# Substitutions in a nanobody against a GrxA family glutaredoxin

The target was a GrxA family glutaredoxin from Pseudomonadota.

Target sequence: MKITIYGKDSCSYCKRAVELAKQLKSQGHGDYEYIDIVEAGIDAAALGELVGKQVRTVPQIFVEGEPIGGYTELAIFASIQ

Starting nanobody sequence: ELQLVESGGGLVQAGGSLTVSCAASGFGLDIKLMGWSRQAPGKERELVAMIIGGSAIYYADTVEGRFTISRDNAKNTLYLQMNSLKPEDTAMYYCVALVRSGDPYDDRAGLYWGQGTQVTVSG

Predicted complex (target, then binder):
Amino acid sequence: MKITIYGKDSCSYCKRAVELAKQLKSQGHGDYEYIDIVEAGIDAAALGELVGKQVRTVPQIFVEGEPIGGYTELAIFASIQ
Amino acid sequence: ELQLVESGGGLVQAGGSLTVSCAASGFGLDIKLMGWSRQAPGKERELVAMIIGGSAIYYADTVEGRFTISRDNAKNTLYLQMNSLKPEDTAMYYCVALVRSGDPYDDRAGLYWGQGTQVTVSG
């Protein structure tokens, strides 16, 4: 199972999302990648295209290529693993 | 609020097949994940199969190739077709869903569980 996290270094919930994804990986529940939107040059409009709707916040979380929301959704997703 | 009601459990012989269903009812909800978790007596819960978003499908290694998850969006019903059943598949099978309220002022996700349907594989 692959988790993709779009975020930025100034975002505390993005850091928490990465830490949660590391925990899931250590438990054998899959792998993750982190994409820094500032480094990648991804603005809000581009991120909205990836998610398939307008988004106001980071992190944006994808599981198996499907957008599931932000940190709260990742935390709930982790609770059922 | 979302309600999940499982059905279709029962007793089946090893090597047999069974389909369990989960009827979802509720309004104004954006379902992000929907799937099946199982718990055998004295064991931890195991996520069995999940539909993620509109199309991505996950199976646990223990059931891959034998189980098929599908969803009928018109009926809001999730299915798990179980083939080549083994005694170790004996468990309570729970429907689980992660949803958002769809309310712009209440953008919190909710986790919902059904009451379960028992599957017993003998032989």

Every structure and binding outcome described here was predicted by computer, and none was measured.

## Round 1: A109Y and G110W

Placing A109Y and G110W in the nanobody's CDR3 loop gave a large predicted loss, so the starting design remained the baseline. A109 had rested against E73 on a target helix, while G110 had no consistent partner. With both residues turned aromatic, the nanobody could not be placed reliably on the target, perhaps because this stretch had too little room for two bulky side chains.

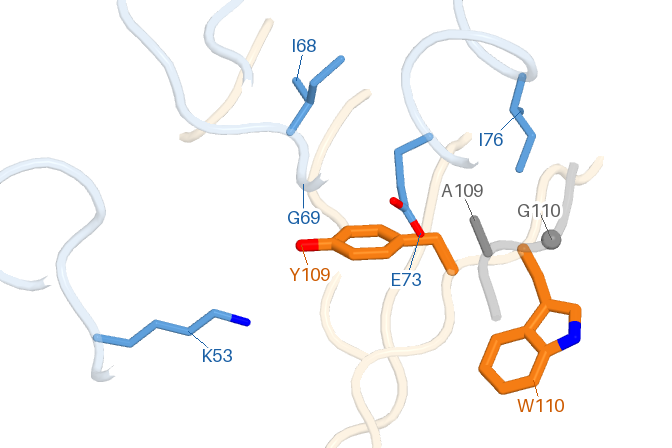
A109Y and G110W near target I68, E73 and I76, with old side chains in gray, new ones in orange and target residues in blue. Dashes in these pictures mark polar contacts in a single prediction; the text counts only contacts that most of the models share.

## Round 2: A109Y

A109Y alone was disfavored by the calculation and set aside. The alanine's contact with target E73 gave way to an uncertain binding mode, suggesting that tyrosine fitted poorly beside the helix. The loss was smaller than in round 1, so G110W had evidently added a cost of its own there.

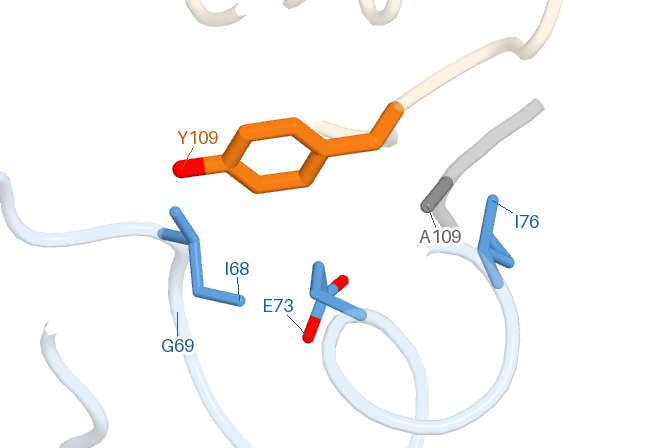
A109Y beside target I68, G69, E73 and I76.

## Round 3: D107P

The CDR3 substitution D107P produced a large predicted loss and was dropped. D107 had made no lasting contact with the target, yet the variant had no dependable placement. Proline restricts the backbone and lacks an amide hydrogen, so it may have distorted the loop that presented nearby contact residues.

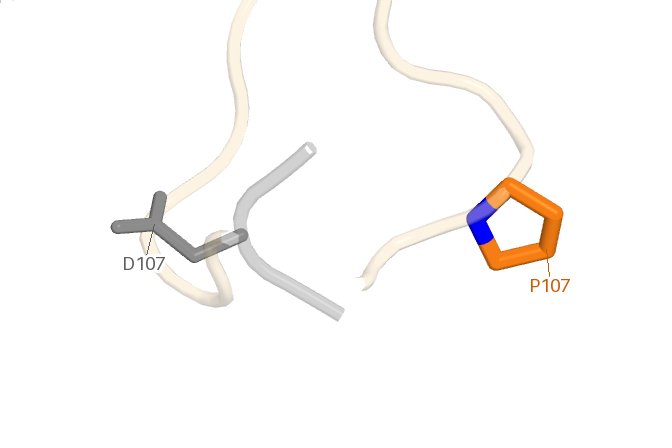
D107P laid onto the baseline's pose, with no target residue close enough to draw.

## Round 4: M50F

In CDR2, M50F led to a predicted loss, leaving the baseline in place. M50 had lain against target F77, whereas the variant's position was unresolved. Two aromatic rings can pair well, but a flexible methionine may have followed this surface more easily than a rigid phenylalanine.

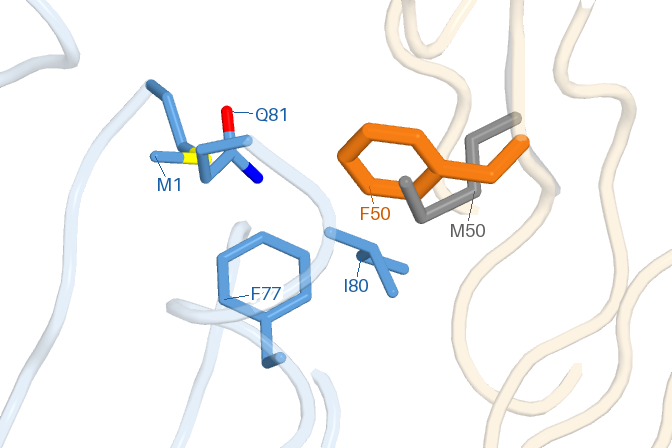
M50F with target M1, F77, I80 and Q81.

## Round 5: A56S and R100H

Together, A56S and R100H left the prediction essentially unchanged and were not kept. In CDR2, A56 had touched target E64, and serine hydrogen-bonded to that residue's backbone and to target E66. In CDR3, R100 had formed a salt bridge with target E73 while sitting near the like charge of target K53. Histidine met E73 through a hydrogen bond instead. The new bonds and reduced repulsion may have offset the missing salt bridge.

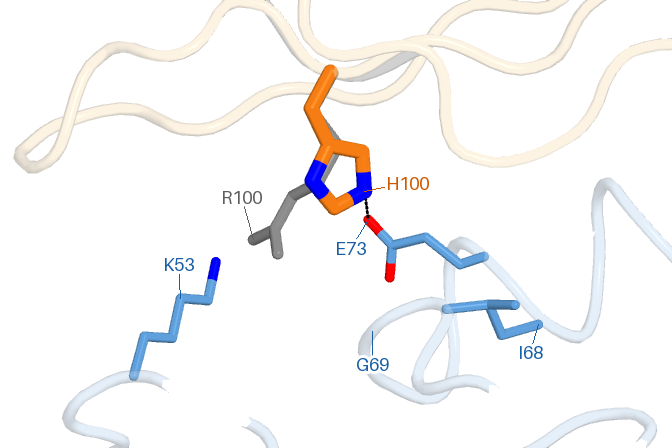
R100H near target K53, I68 and E73.

## Round 6: R100W

The calculation disfavored R100W, and the arginine stayed. Tryptophan removed the charge that had paired with target E73, and no convincing complex emerged. Unlike the smaller histidine, it may have been too bulky to offer a useful polar contact in exchange.

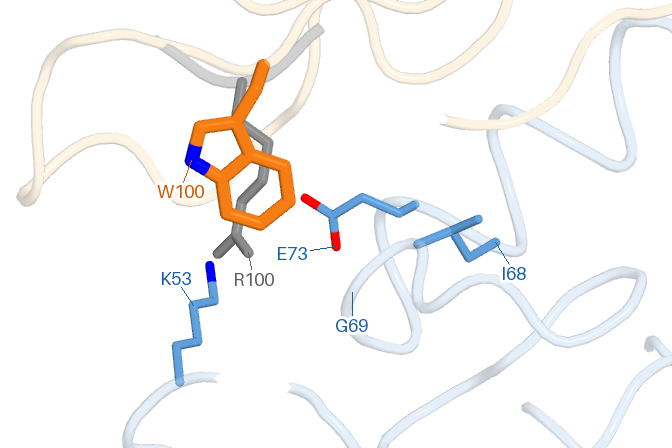
R100W alongside target K53, I68 and E73.

## Round 7: D106N

D106N in CDR3 was neutral in the calculation and was not carried forward. Neither aspartate nor asparagine engaged the target consistently, so this charge seemed to matter little. Elsewhere, nanobody K32 gained contact with target I68, while nanobody S55 lost its hydrogen bond to target E66.

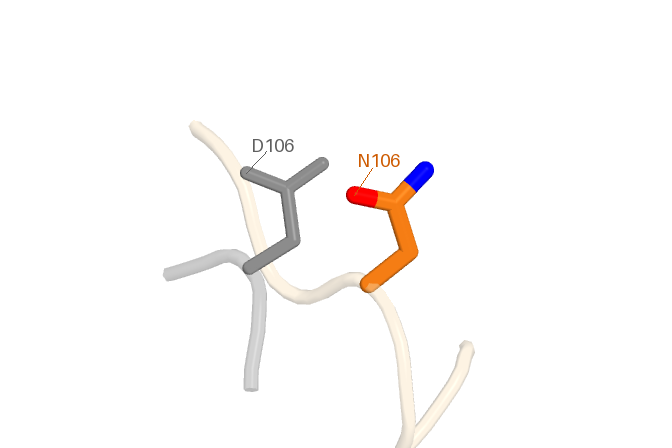
D106N, with no target residue near enough to show.

## Round 8: M50L and L111N

Combining M50L with L111N caused a large predicted loss, and both were discarded. M50 had contacted target F77, and L111 in CDR3 had covered target I76 and I80. The variant found no well-defined position. Branching at one site and polarity at the other could each have disturbed the fit to this hydrophobic helix face, but their effects could not be separated.

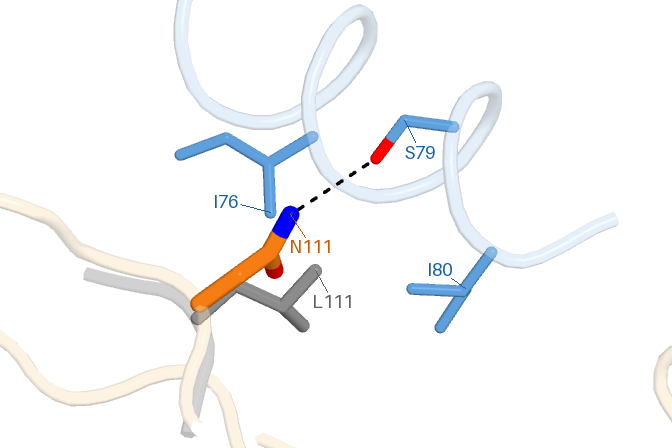
L111N facing target I76, S79 and I80.

## Round 9: D107H and A109K

The pair D107H and A109K was disfavored by the calculation, so the baseline stood. D107 had lacked a regular partner, and A109 had sat against target E73. Lysine might seem a natural match for that glutamate, but the modelled complex was too uncertain to show a salt bridge. A need for a small residue at nanobody position 109 would fit this and the tyrosine results, although D107H may have contributed.

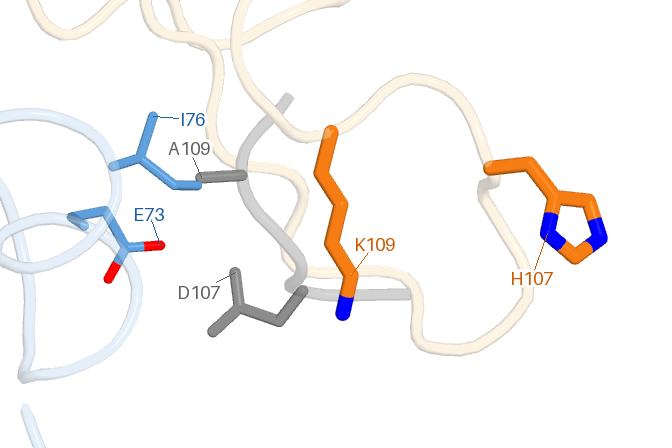
A109K and D107H with target E73 and I76.

## Round 10: G54S and V99A

G54S in CDR2 and V99A in CDR3 brought a large predicted gain, and the variant became the baseline. Serine, like the glycine before it, only grazed target E66, and neither valine nor alanine held a contact with the target. Nanobody K32 settled against target I68, but that had also happened in round 7 without benefit. The contacts therefore did not explain the gain. A change in loop shape was possible, though neither substitution could be credited alone.

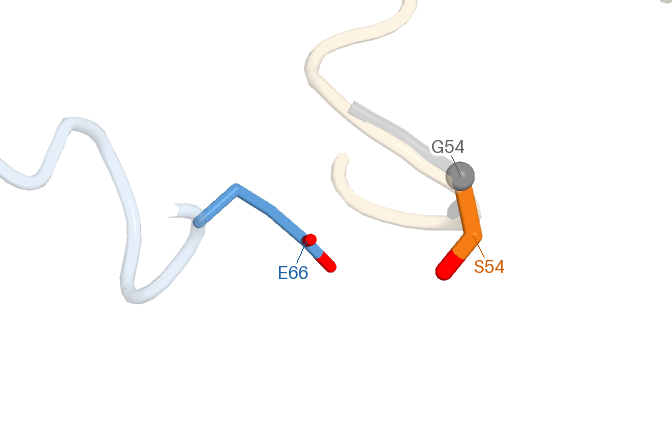
G54S next to target E66.

## Round 11: S55T and A56L

The CDR2 pair S55T and A56L was strongly disfavored by the calculation and dropped. S55 had hydrogen-bonded to E66 on a target strand, while A56 lightly brushed target E64 and E66. Afterward the nanobody had no reliable orientation. Threonine retains a hydroxyl, but its extra methyl group or the much larger leucine may have crowded the loop.

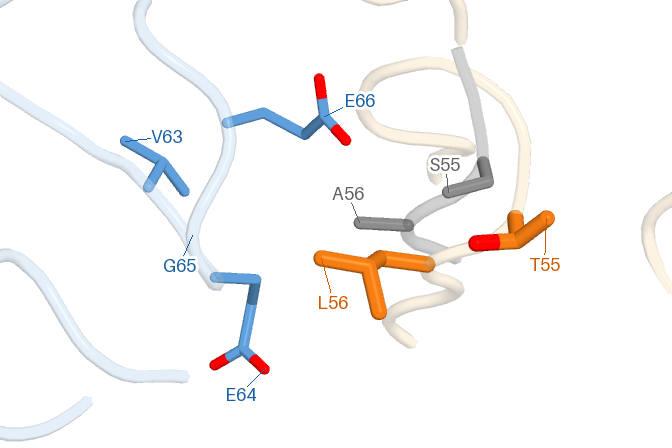
S55T and A56L along target V63, E64, G65 and E66.

## Round 12: D30E and L111Q

D30E with L111Q made no appreciable difference to the prediction, and neither was retained. In CDR1, residue 30 skimmed target K53 before and after. Glutamine kept the leucine's contact with target I76, gave up I80 and hydrogen-bonded to S79.

Nanobody V96 now met target I80, and framework R45 bonded to the backbone of target S79, while nanobody M50 lost contact with target F77. These trades may have cancelled out, suggesting that position 111 could tolerate a polar residue.

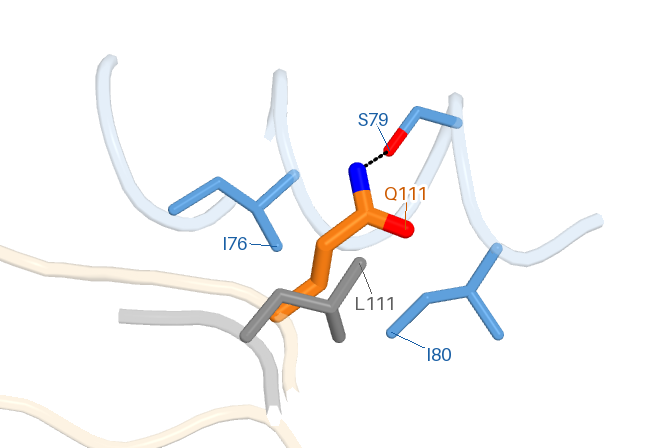
L111Q beside target I76, S79 and I80.

## Round 13: V96K

V96K, at the base of CDR3, resulted in a large predicted loss and was rejected. Valine had made only glancing contact with target I80, yet lysine left the complex poorly defined. A long, charged side chain was probably hard to accommodate so close to a hydrophobic surface.

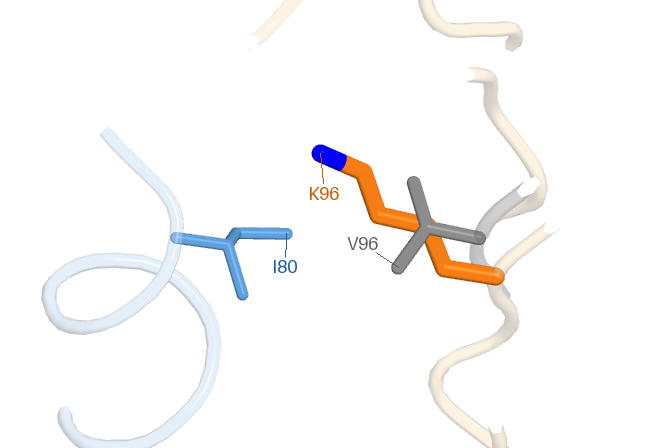
V96K near target I80.

## Round 14: G102L

The calculation favored G102L in CDR3, which joined G54S and V99A in the baseline. Neither glycine nor leucine had a persistent partner on the target, so the contacts offered no explanation. Replacing a glycine narrows the shapes a backbone can adopt, which might have steadied the loop.

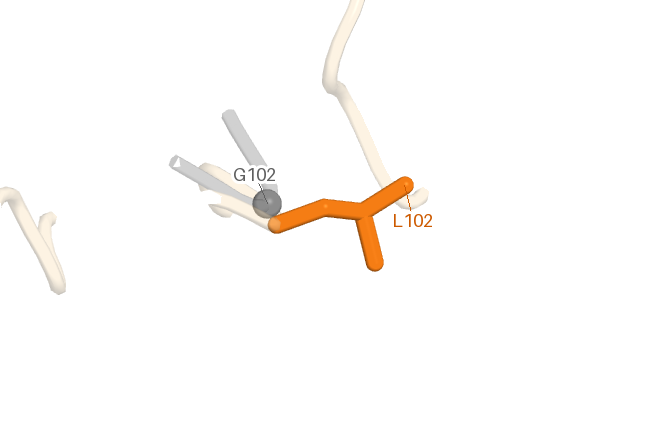
G102L, with no target residue within drawing range.

## Round 15: A56H and R100K

Introducing A56H and R100K gave a large predicted loss, and the baseline was unchanged. Histidine kept the alanine's contact with target E64 and added a hydrogen bond, while lysine preserved the arginine's salt bridge to target E73.

The cost may have arisen elsewhere. Nanobody K32 and I52 parted from target I68 and E64, respectively, and the backbone of nanobody S54 lost a hydrogen bond to target E66. Plausible local contacts did not guarantee a better overall fit.

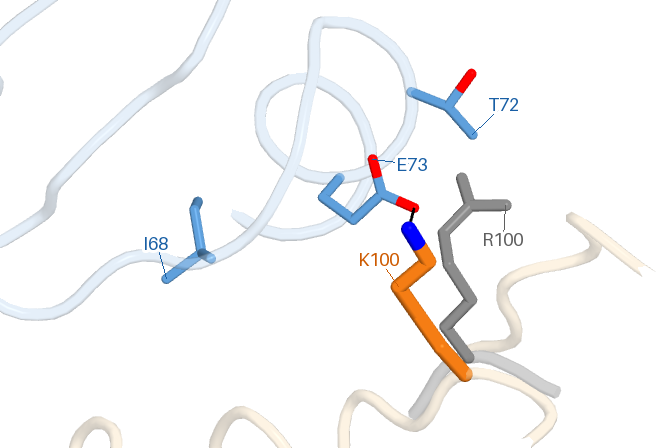
R100K with target I68, T72 and E73.

## Round 16: Y58R and L98Y

Y58R and L98Y together were heavily disfavored by the calculation and set aside. In CDR2, arginine lay against target M1, as tyrosine had. In CDR3, L98 had contacted target E73, I76 and F77, whereas Y98 added a hydrogen bond to E73 but left F77.

Nanobody L47, M50 and I52 picked up target Q81, I80 and F77, respectively, while nanobody K32, I52 and A109 lost target I68, E64 and E73. This suggested a shift toward the target's C-terminal end, which either substitution could have driven.

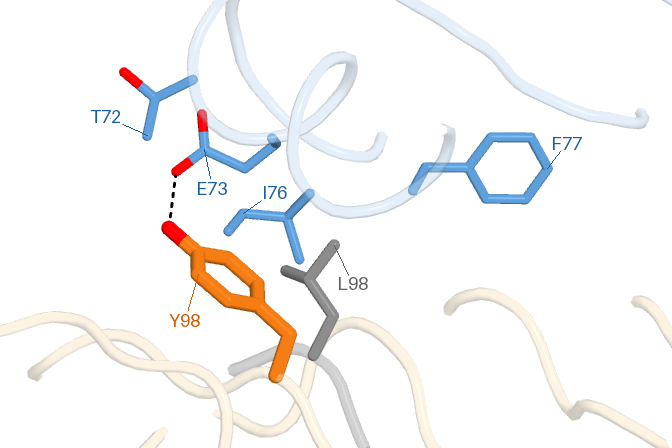
L98Y among target T72, E73, I76 and F77.

## Round 17: L111A

L111A yielded a predicted gain and entered the baseline. Leucine had pressed against target I76 and I80, which alanine scarcely reached. Nanobody V96 closed in on I80, although the backbone bond from nanobody S54 to target E66 disappeared. The shorter side chain may have let the helix sit more comfortably. The V96 contact was unlikely to be the whole reason, since it had also appeared in the neutral round 12.

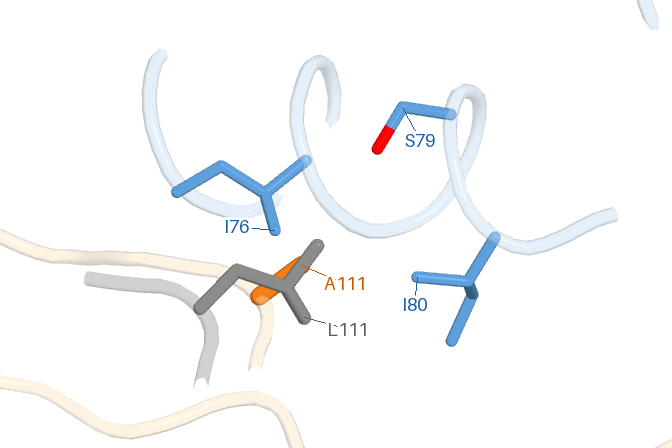
L111A opposite target I76, S79 and I80.

## Round 18: I52N

I52N in CDR2 incurred a large predicted loss and was not adopted. Isoleucine had nestled against target V63, E64 and E66, and with asparagine no trustworthy arrangement was found. The two side chains are similar in size, so the likely cause was the loss of nonpolar surface against the valine and the glutamates' carbon chains.

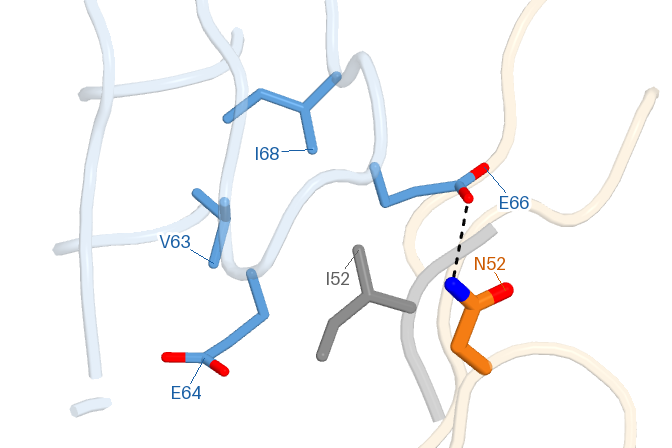
I52N near target V63, E64, E66 and I68.

## What this target wants from a binder

The best design was the baseline from round 17, carrying G54S, V99A, G102L and L111A. It showed a large predicted gain over the start and a confidently modelled interface.

Final nanobody sequence: ELQLVESGGGLVQAGGSLTVSCAASGFGLDIKLMGWSRQAPGKERELVAMIIGSSAIYYADTVEGRFTISRDNAKNTLYLQMNSLKPEDTAMYYCVALARSLDPYDDRAGAYWGQGTQVTVSG

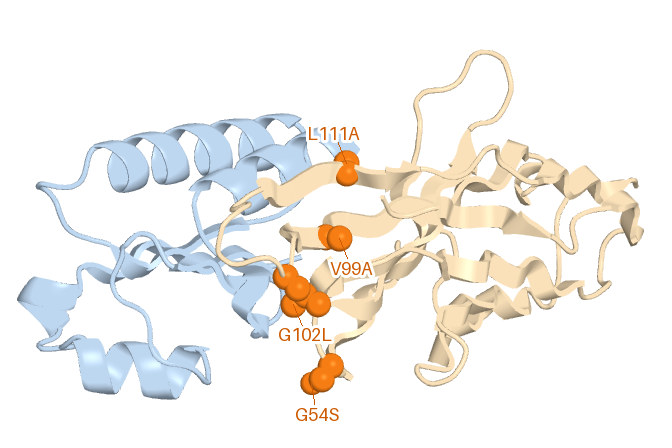
The final complex, with the target in pale blue, the nanobody in pale orange and side chains that differ from the start as orange spheres.

The predictions favored hydrophobic cover for the target helix bearing I76, F77 and I80. Nanobody L33, M50 and L98 gathered around F77, with L98 also reaching I76, while nanobody V96 and W113 met I80. Target E73 was served by a salt bridge from nanobody R100 and by the compact A109. Nanobody K32, R45 and Y58 added contacts to target I68, S79 and M1, though none was varied alone.

Along the target's V63 to E66 stretch, the favored nanobody offered a nonpolar I52, a hydrogen-bonding S55 and a small residue at 56. The calculation also preferred alanine to leucine at 111, leucine to glycine at 102, and S54 with A99 as a pair, all with little or no direct target contact.

The substitutions to avoid, according to the predictions, were aromatic residues at nanobody positions 50, 100 and 109, asparagine at 52, lysine at 96 and proline at 107. Extra bulk at 56, 98 and 110 also looked unfavorable, although it was only tried alongside other changes.